Student: The target is peptide deformylase from a Marine Group I thaumarchaeote: MRKRGLAFDFDNPQEDPKELTKELVEAMYKYEGLGLSACQIGVDLKVFSMIYDDKPIICFNPRITEYSEETTYIREGCLSFPGLWFPVERAHGVAVTFANEDGENMSGGFSQLSAKVFQHEYDHMLGKLYIDKVYGYKLRNARKKQNLWLRKRKNNGH

The starting minibinder is: SEAVREEFVRILLKLFVKFGVNHPFNVNDIRHLRKGIRALARKVKARMAASGGSAGLSDETKAMIKRAKELYREVMAAAGEDPEDDINF

Co-folded model of the target and the binder:
Amino acid sequence: MRKRGLAFDFDNPQEDPKELTKELVEAMYKYEGLGLSACQIGVDLKVFSMIYDDKPIICFNPRITEYSEETTYIREGCLSFPGLWFPVERAHGVAVTFANEDGENMSGGFSQLSAKVFQHEYDHMLGKLYIDKVYGYKLRNARKKQNLWLRKRKNNGH
Amino acid sequence: SEAVREEFVRILLKLFVKFGVNHPFNVNDIRHLRKGIRALARKVKARMAASGGSAGLSDETKAMIKRAKELYREVMAAAGEDPEDDINF
């Protein structure tokens, strides 16, 4: 879960970049996600897909070069921690660089939902989990809710 | 040159963050660079309209916009393109 992906090497590719793109995009649609990191399909590379303007785009070796000062909170969960949700602070906008599937240099700004998706997938790629952004009181409260939810499932379990 | 384009993109991205522009682009595609500065122009015009003109922009932001326009002119001139309709903001 906390494994860091390796940089994708366009001069000596670890995977065929076009086949990896196809696999990621298909998986993203199958799971109805706004984004998907390669590590979530068992590929330990710095690559993720995301939806932009109702179309998939692919981000190889992404970097966030600037975060907006404005932030928002959004509730995030993870399949590895069922029943554990809490607000996570994300920058409202980001400036980024990445490569496309042909290895061409891309840059961009993302804002609002797209910025949140990019930051979420970027952190996954770095082996950072959304839980690492929550401290103290908030984590303890979320753990209490998770424990109660798990206890109810066990008590109701047949 | 590549150095001019790199500096232009760097400043453009900082402005994208300041103005909340949602626009990915290929840095080597002149049409994408044109679309990028047009996307920025729309956001800048909207903010100026909401805040009573250019007085709503910080001196730093105004300087960044001025520099971006200077660099854009150089990038477009090297490509044989007319930049002026894109930077009227």

Tutor: All structures and binding outcomes here are computed rather than measured.

Student: Is the L13I+V17I+H23A+F25A variant an improvement over the starting binder?

Tutor: No, it's a large predicted step backward. In the binder's first helix, L13 rests on target S107 and G108, and V17 on target E66, S68, V94 and A95. Binder H23 and F25 pair their backbones with target G109 and S107. The variant has no reliable bound structure, and no single swap can be blamed.

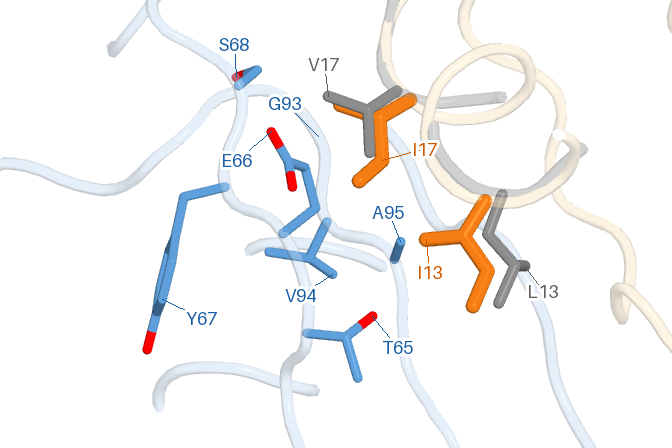
V17I and L13I overlaid on the parent pose near target E66, S68, V94 and A95, with old side chains gray, new ones orange and target residues blue. Throughout, dashed lines are the polar contacts of just the one model drawn; only those that persist from model to model count as bonds in the text.

Student: Is L13E a gain or a loss for binding?

Tutor: A large predicted loss. Leucine covers target S107 and G108, whereas with glutamate the binder cannot be placed confidently. Burying a charge there without a partner is probably costly.

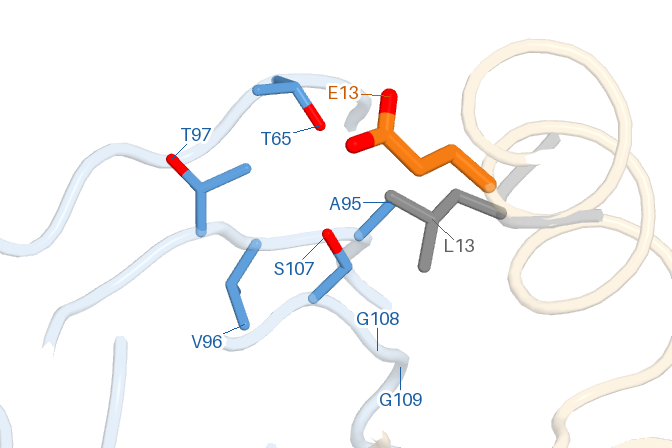
L13E beside target A95, S107, G108 and G109.

Student: Before I put A55S on the order sheet, does it hurt binding?

Tutor: No, it's predicted to be essentially neutral. Neither alanine nor serine in this binder loop keeps contact with the target, and the parent sequence stays unchanged.

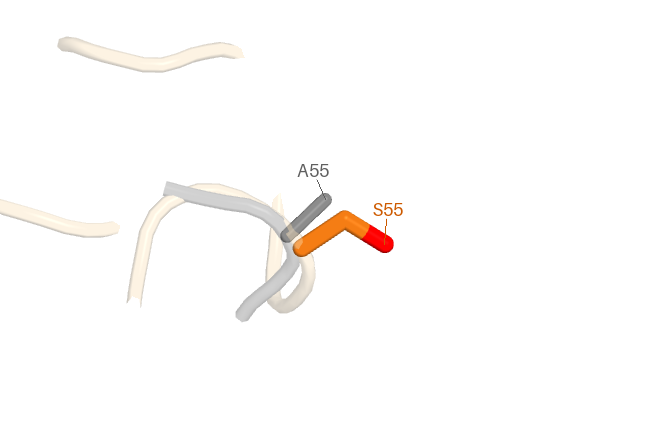
A55S, with no target residue close enough to draw.

Student: True or false: F16M strengthens binding.

Tutor: False; predicted binding gets much weaker. Binder F16, in the first helix, lies against target G109, and methionine yields no dependable complex. Glycine leaves its backbone exposed, which a flat ring may cover better than a flexible chain.

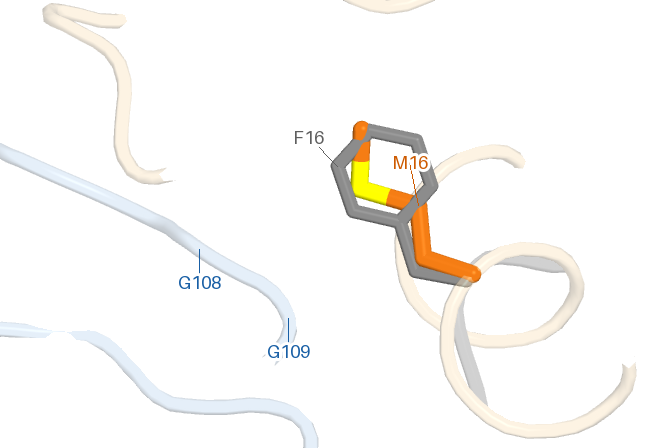
F16M beside target G108 and G109.

Student: Does F16S improve on the parent sequence?

Tutor: No, it's modelled as far worse. Small, polar serine replaces the ring over target G109, and no clear binding arrangement emerges. It probably covers too little surface.

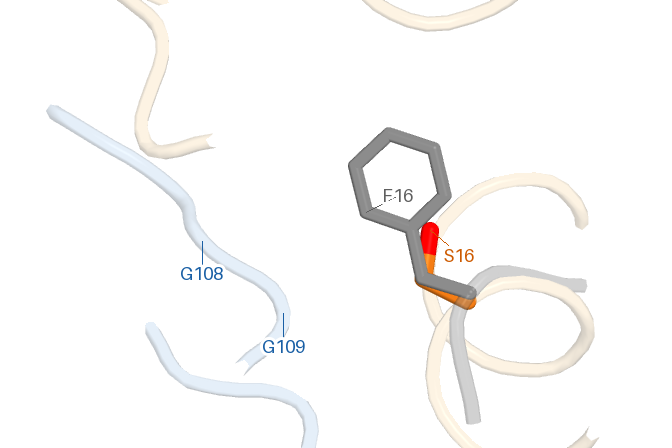
F16S near target G108 and G109.

Student: Would you call L13T a gain or a loss?

Tutor: A loss, by prediction. Threonine still meets target S107 and G108, but binder F16 leaves target G109. Binder V17 trades target E66 and S68 for G93 and G109, while binder N22 adds a hydrogen bond to target S111. A shorter, more polar side chain may seat the helix less well.

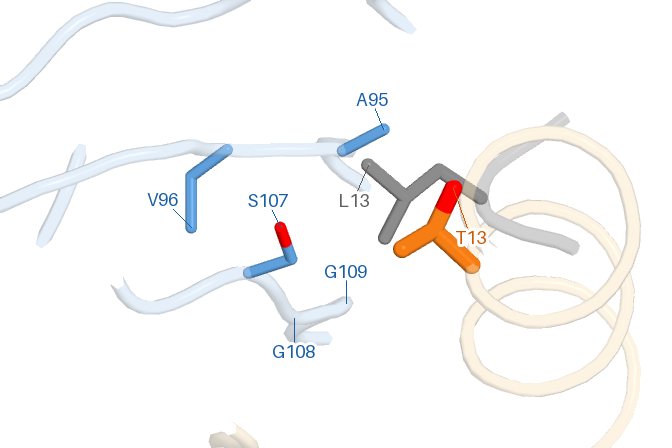
L13T beside target S107, G108 and G109.

Student: Before I order K14R+V17I+F25Y+V27A, does it hurt binding?

Tutor: Yes, computed binding suffers badly. In the parent sequence, K14 grazes target E66, V17 sits against target V94 and A95, F25 covers target S107 and G108, and V27 meets target N105 and S107. The variant has no trustworthy placement, so the swaps' separate effects are unclear.

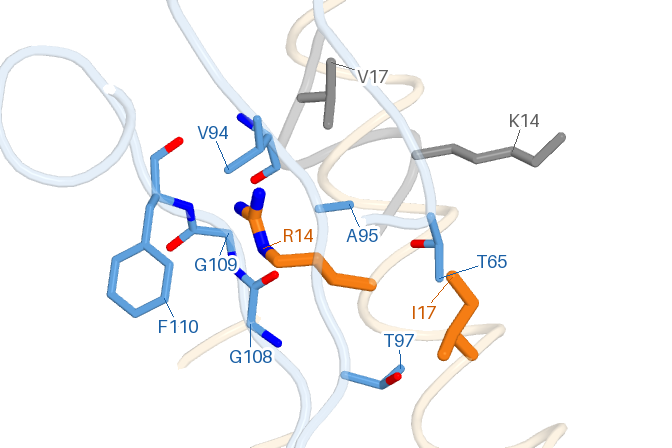
V17I and K14R overlaid on the parent pose near target T65, V94 and A95.

Student: True or false: F16L strengthens binding.

Tutor: False; binding is expected to be much weaker, with no reliable complex. Leucine is hydrophobic, yet like methionine and serine it fails to replace the ring against target G109. That suggests aromatic shape matters here.

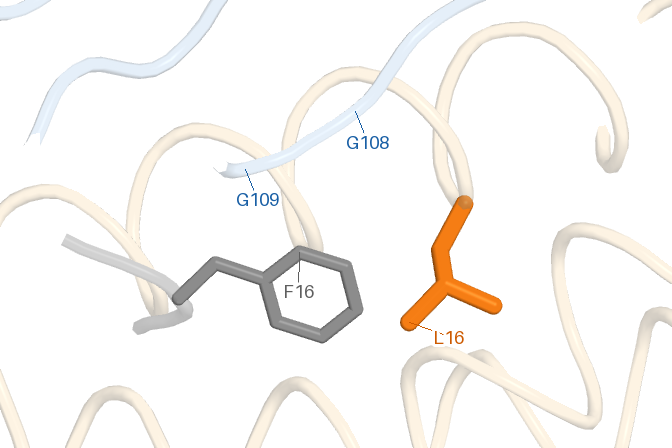
F16L overlaid on the parent pose beside target G108 and G109.

Student: Is L13P an improvement over the parent sequence?

Tutor: Yes, a predicted improvement, and it becomes the parent sequence. Proline keeps leucine's contact with target G108 but gives up S107. Binder V17 trades target E66 for G93, binder N22 gains a hydrogen bond to target S111 while losing packing against Y52, and binder N26 loses its bond to target E104. Given glutamate and threonine, a nonpolar residue seems preferred. Still, proline usually strains helices, and these contacts don't explain its advantage over leucine.

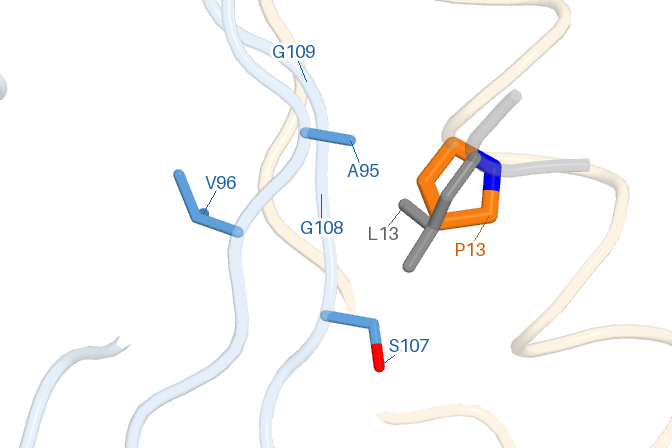
L13P beside target S107, G108 and G109.

Student: In your view, is H23Q a gain or a loss?

Tutor: A predicted gain, and it carries forward. Both residues in this binder strand make the same backbone hydrogen bond with target G109, so the contacts leave the benefit unexplained.

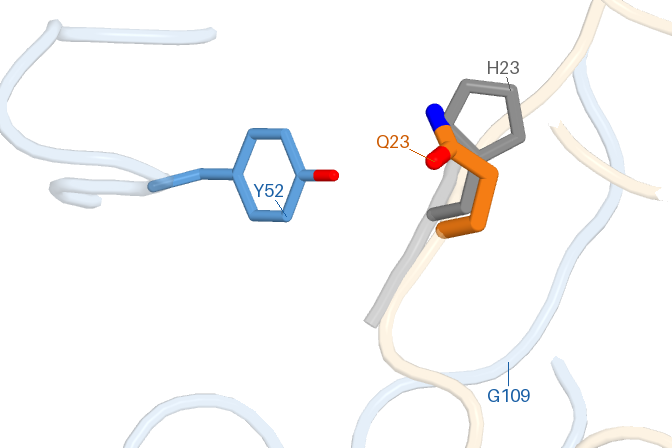
H23Q near target Y52 and G109.

Student: Before L33K goes on the order sheet, does it hurt binding?

Tutor: No, it's predicted to help, and it joins the parent sequence. Neither residue at this site in the binder's second helix steadily touches the target. However, binder N26 regains its hydrogen bond to target E104, and binder V27 gains backbone pairing and packing with target N105 relative to its parent. The effect may therefore be indirect.

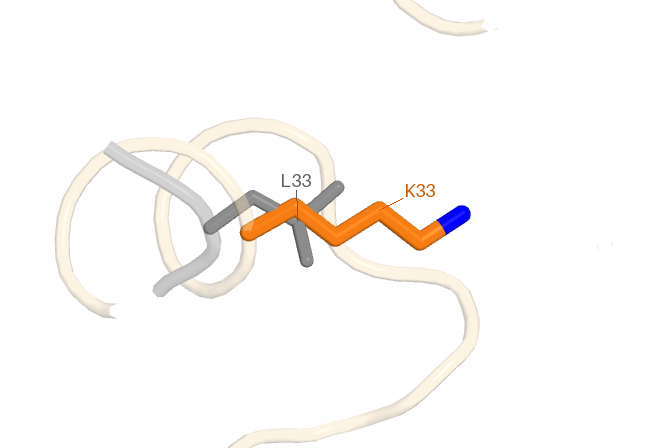
L33K, with no target residue near enough to show.

Student: True or false: N22S+H32Q+I37F+E84G strengthens binding.

Tutor: True, modelled binding improves, and all four swaps are kept. Like asparagine, binder loop residue S22 touches target F110 and hydrogen-bonds to target Y52 and the S111 backbone. It doesn't pack against Y52, but adds another bond to S111, perhaps because its short hydroxyl side chain fits closely. Binder Q32 now brushes target M106, while binder positions 37 and 84 still make no lasting contact. No swap can take the credit alone.

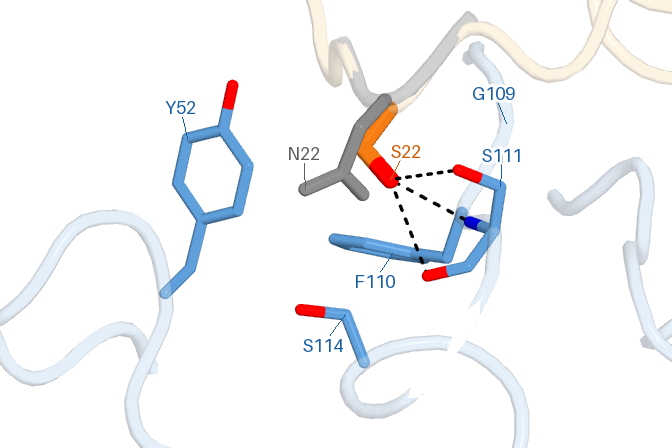
N22S among target Y52, F110 and S111.

Student: Is V17W+S22F+N26F+V27W an improvement over the parent sequence?

Tutor: No, it's a large predicted setback, with no credible bound arrangement. Bulky rings replace binder V17 against target S68, V94 and A95, and binder V27 against target N105 through S107. They also remove the polar groups that binder S22 and N26 offer target S111 and E104. Crowding and lost hydrogen bonds are both plausible causes.

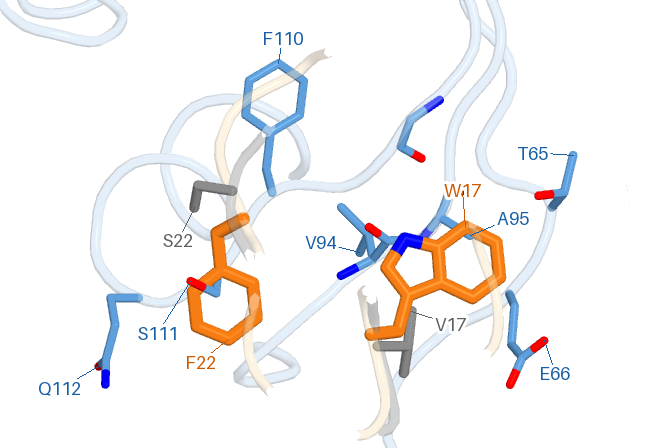
V17W and S22F overlaid on the parent pose near target V94, A95, F110 and S111.

Student: Is V27E a gain or a loss?

Tutor: Seemingly neither; the prediction is a wash, so valine stays. Glutamate in this binder loop keeps the backbone bond to target N105 and the packing along N105, M106 and S107. It adds a hydrogen bond to target S107, while binder S22 loses contact with target F110. Those changes may offset each other.

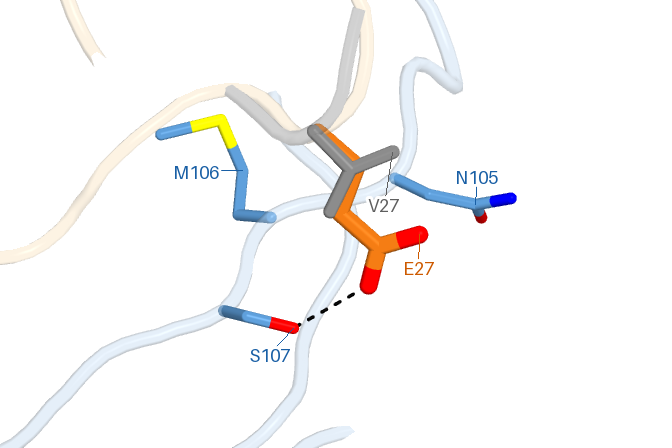
V27E beside target N105, M106 and S107.

Student: Before I order V17M, does it hurt binding?

Tutor: Yes, predicted binding suffers. Valine fits against target S68, V94 and A95. Methionine keeps the first two and reaches target E66, Y67 and G93, but leaves A95. Binder V9 also gains a backbone hydrogen bond to target S107. A compact fit may be worth more here than a long, flexible reach.

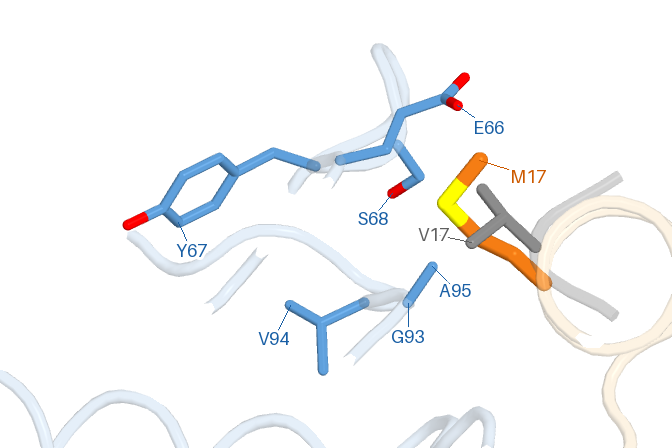
V17M among target E66, Y67, S68, G93, V94 and A95.

Student: True or false: F25L strengthens binding.

Tutor: False; computed binding gets weaker. Leucine preserves the strand's backbone bond to target S107 but loses the ring's packing over S107 and G108. Binder V9 gains a backbone hydrogen bond to target S107, apparently too little to compensate. Again, a ring seems to suit a surface containing glycine.

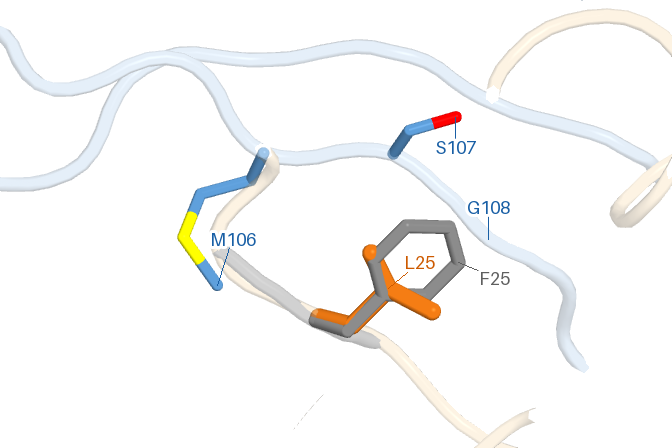
F25L beside target M106, S107 and G108.

Student: Which design comes out best overall?

Tutor: The one carrying L13P+N22S+H23Q+H32Q+L33K+I37F+E84G. It is predicted to bind far better than the start, with a confidently modelled interface. Its sequence is: SEAVREEFVRILPKLFVKFGVSQPFNVNDIRQKRKGFRALARKVKARMAASGGSAGLSDETKAMIKRAKELYREVMAAAGEDPGDDINF

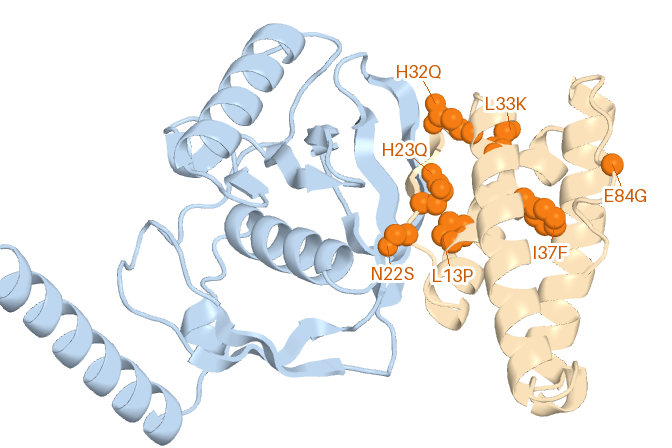
The whole final complex, with the target pale blue, the binder pale orange and side chains that differ from the start as orange spheres.

Student: What does this target want from a binder?

Tutor: The predictions favor backbone pairing along the target's strand, with binder Q23, F25 and V27 bonding to target G109, S107 and N105. They favor phenylalanine at binder positions 16 and 25 to cover target S107 through G109, and compact nonpolar helix residues, with binder P13 on target G108 and binder V17 on target S68, V94 and A95. Binder P24 nestles against target Y52, F98 and F110, though it is never varied.

Polar contacts complete the modelled interface: binder G20 and S22 bond to target S111, S22 also to target Y52, and binder N26 to target E104. Glutamine at binder 23 and lysine at 33 are favored for less obvious reasons, and binder 27 accepts valine or glutamate. The predictions argue against glutamate or threonine at binder 13, losing either ring at 16 or 25, methionine at 17, and loading several small contact positions with bulky aromatics at once.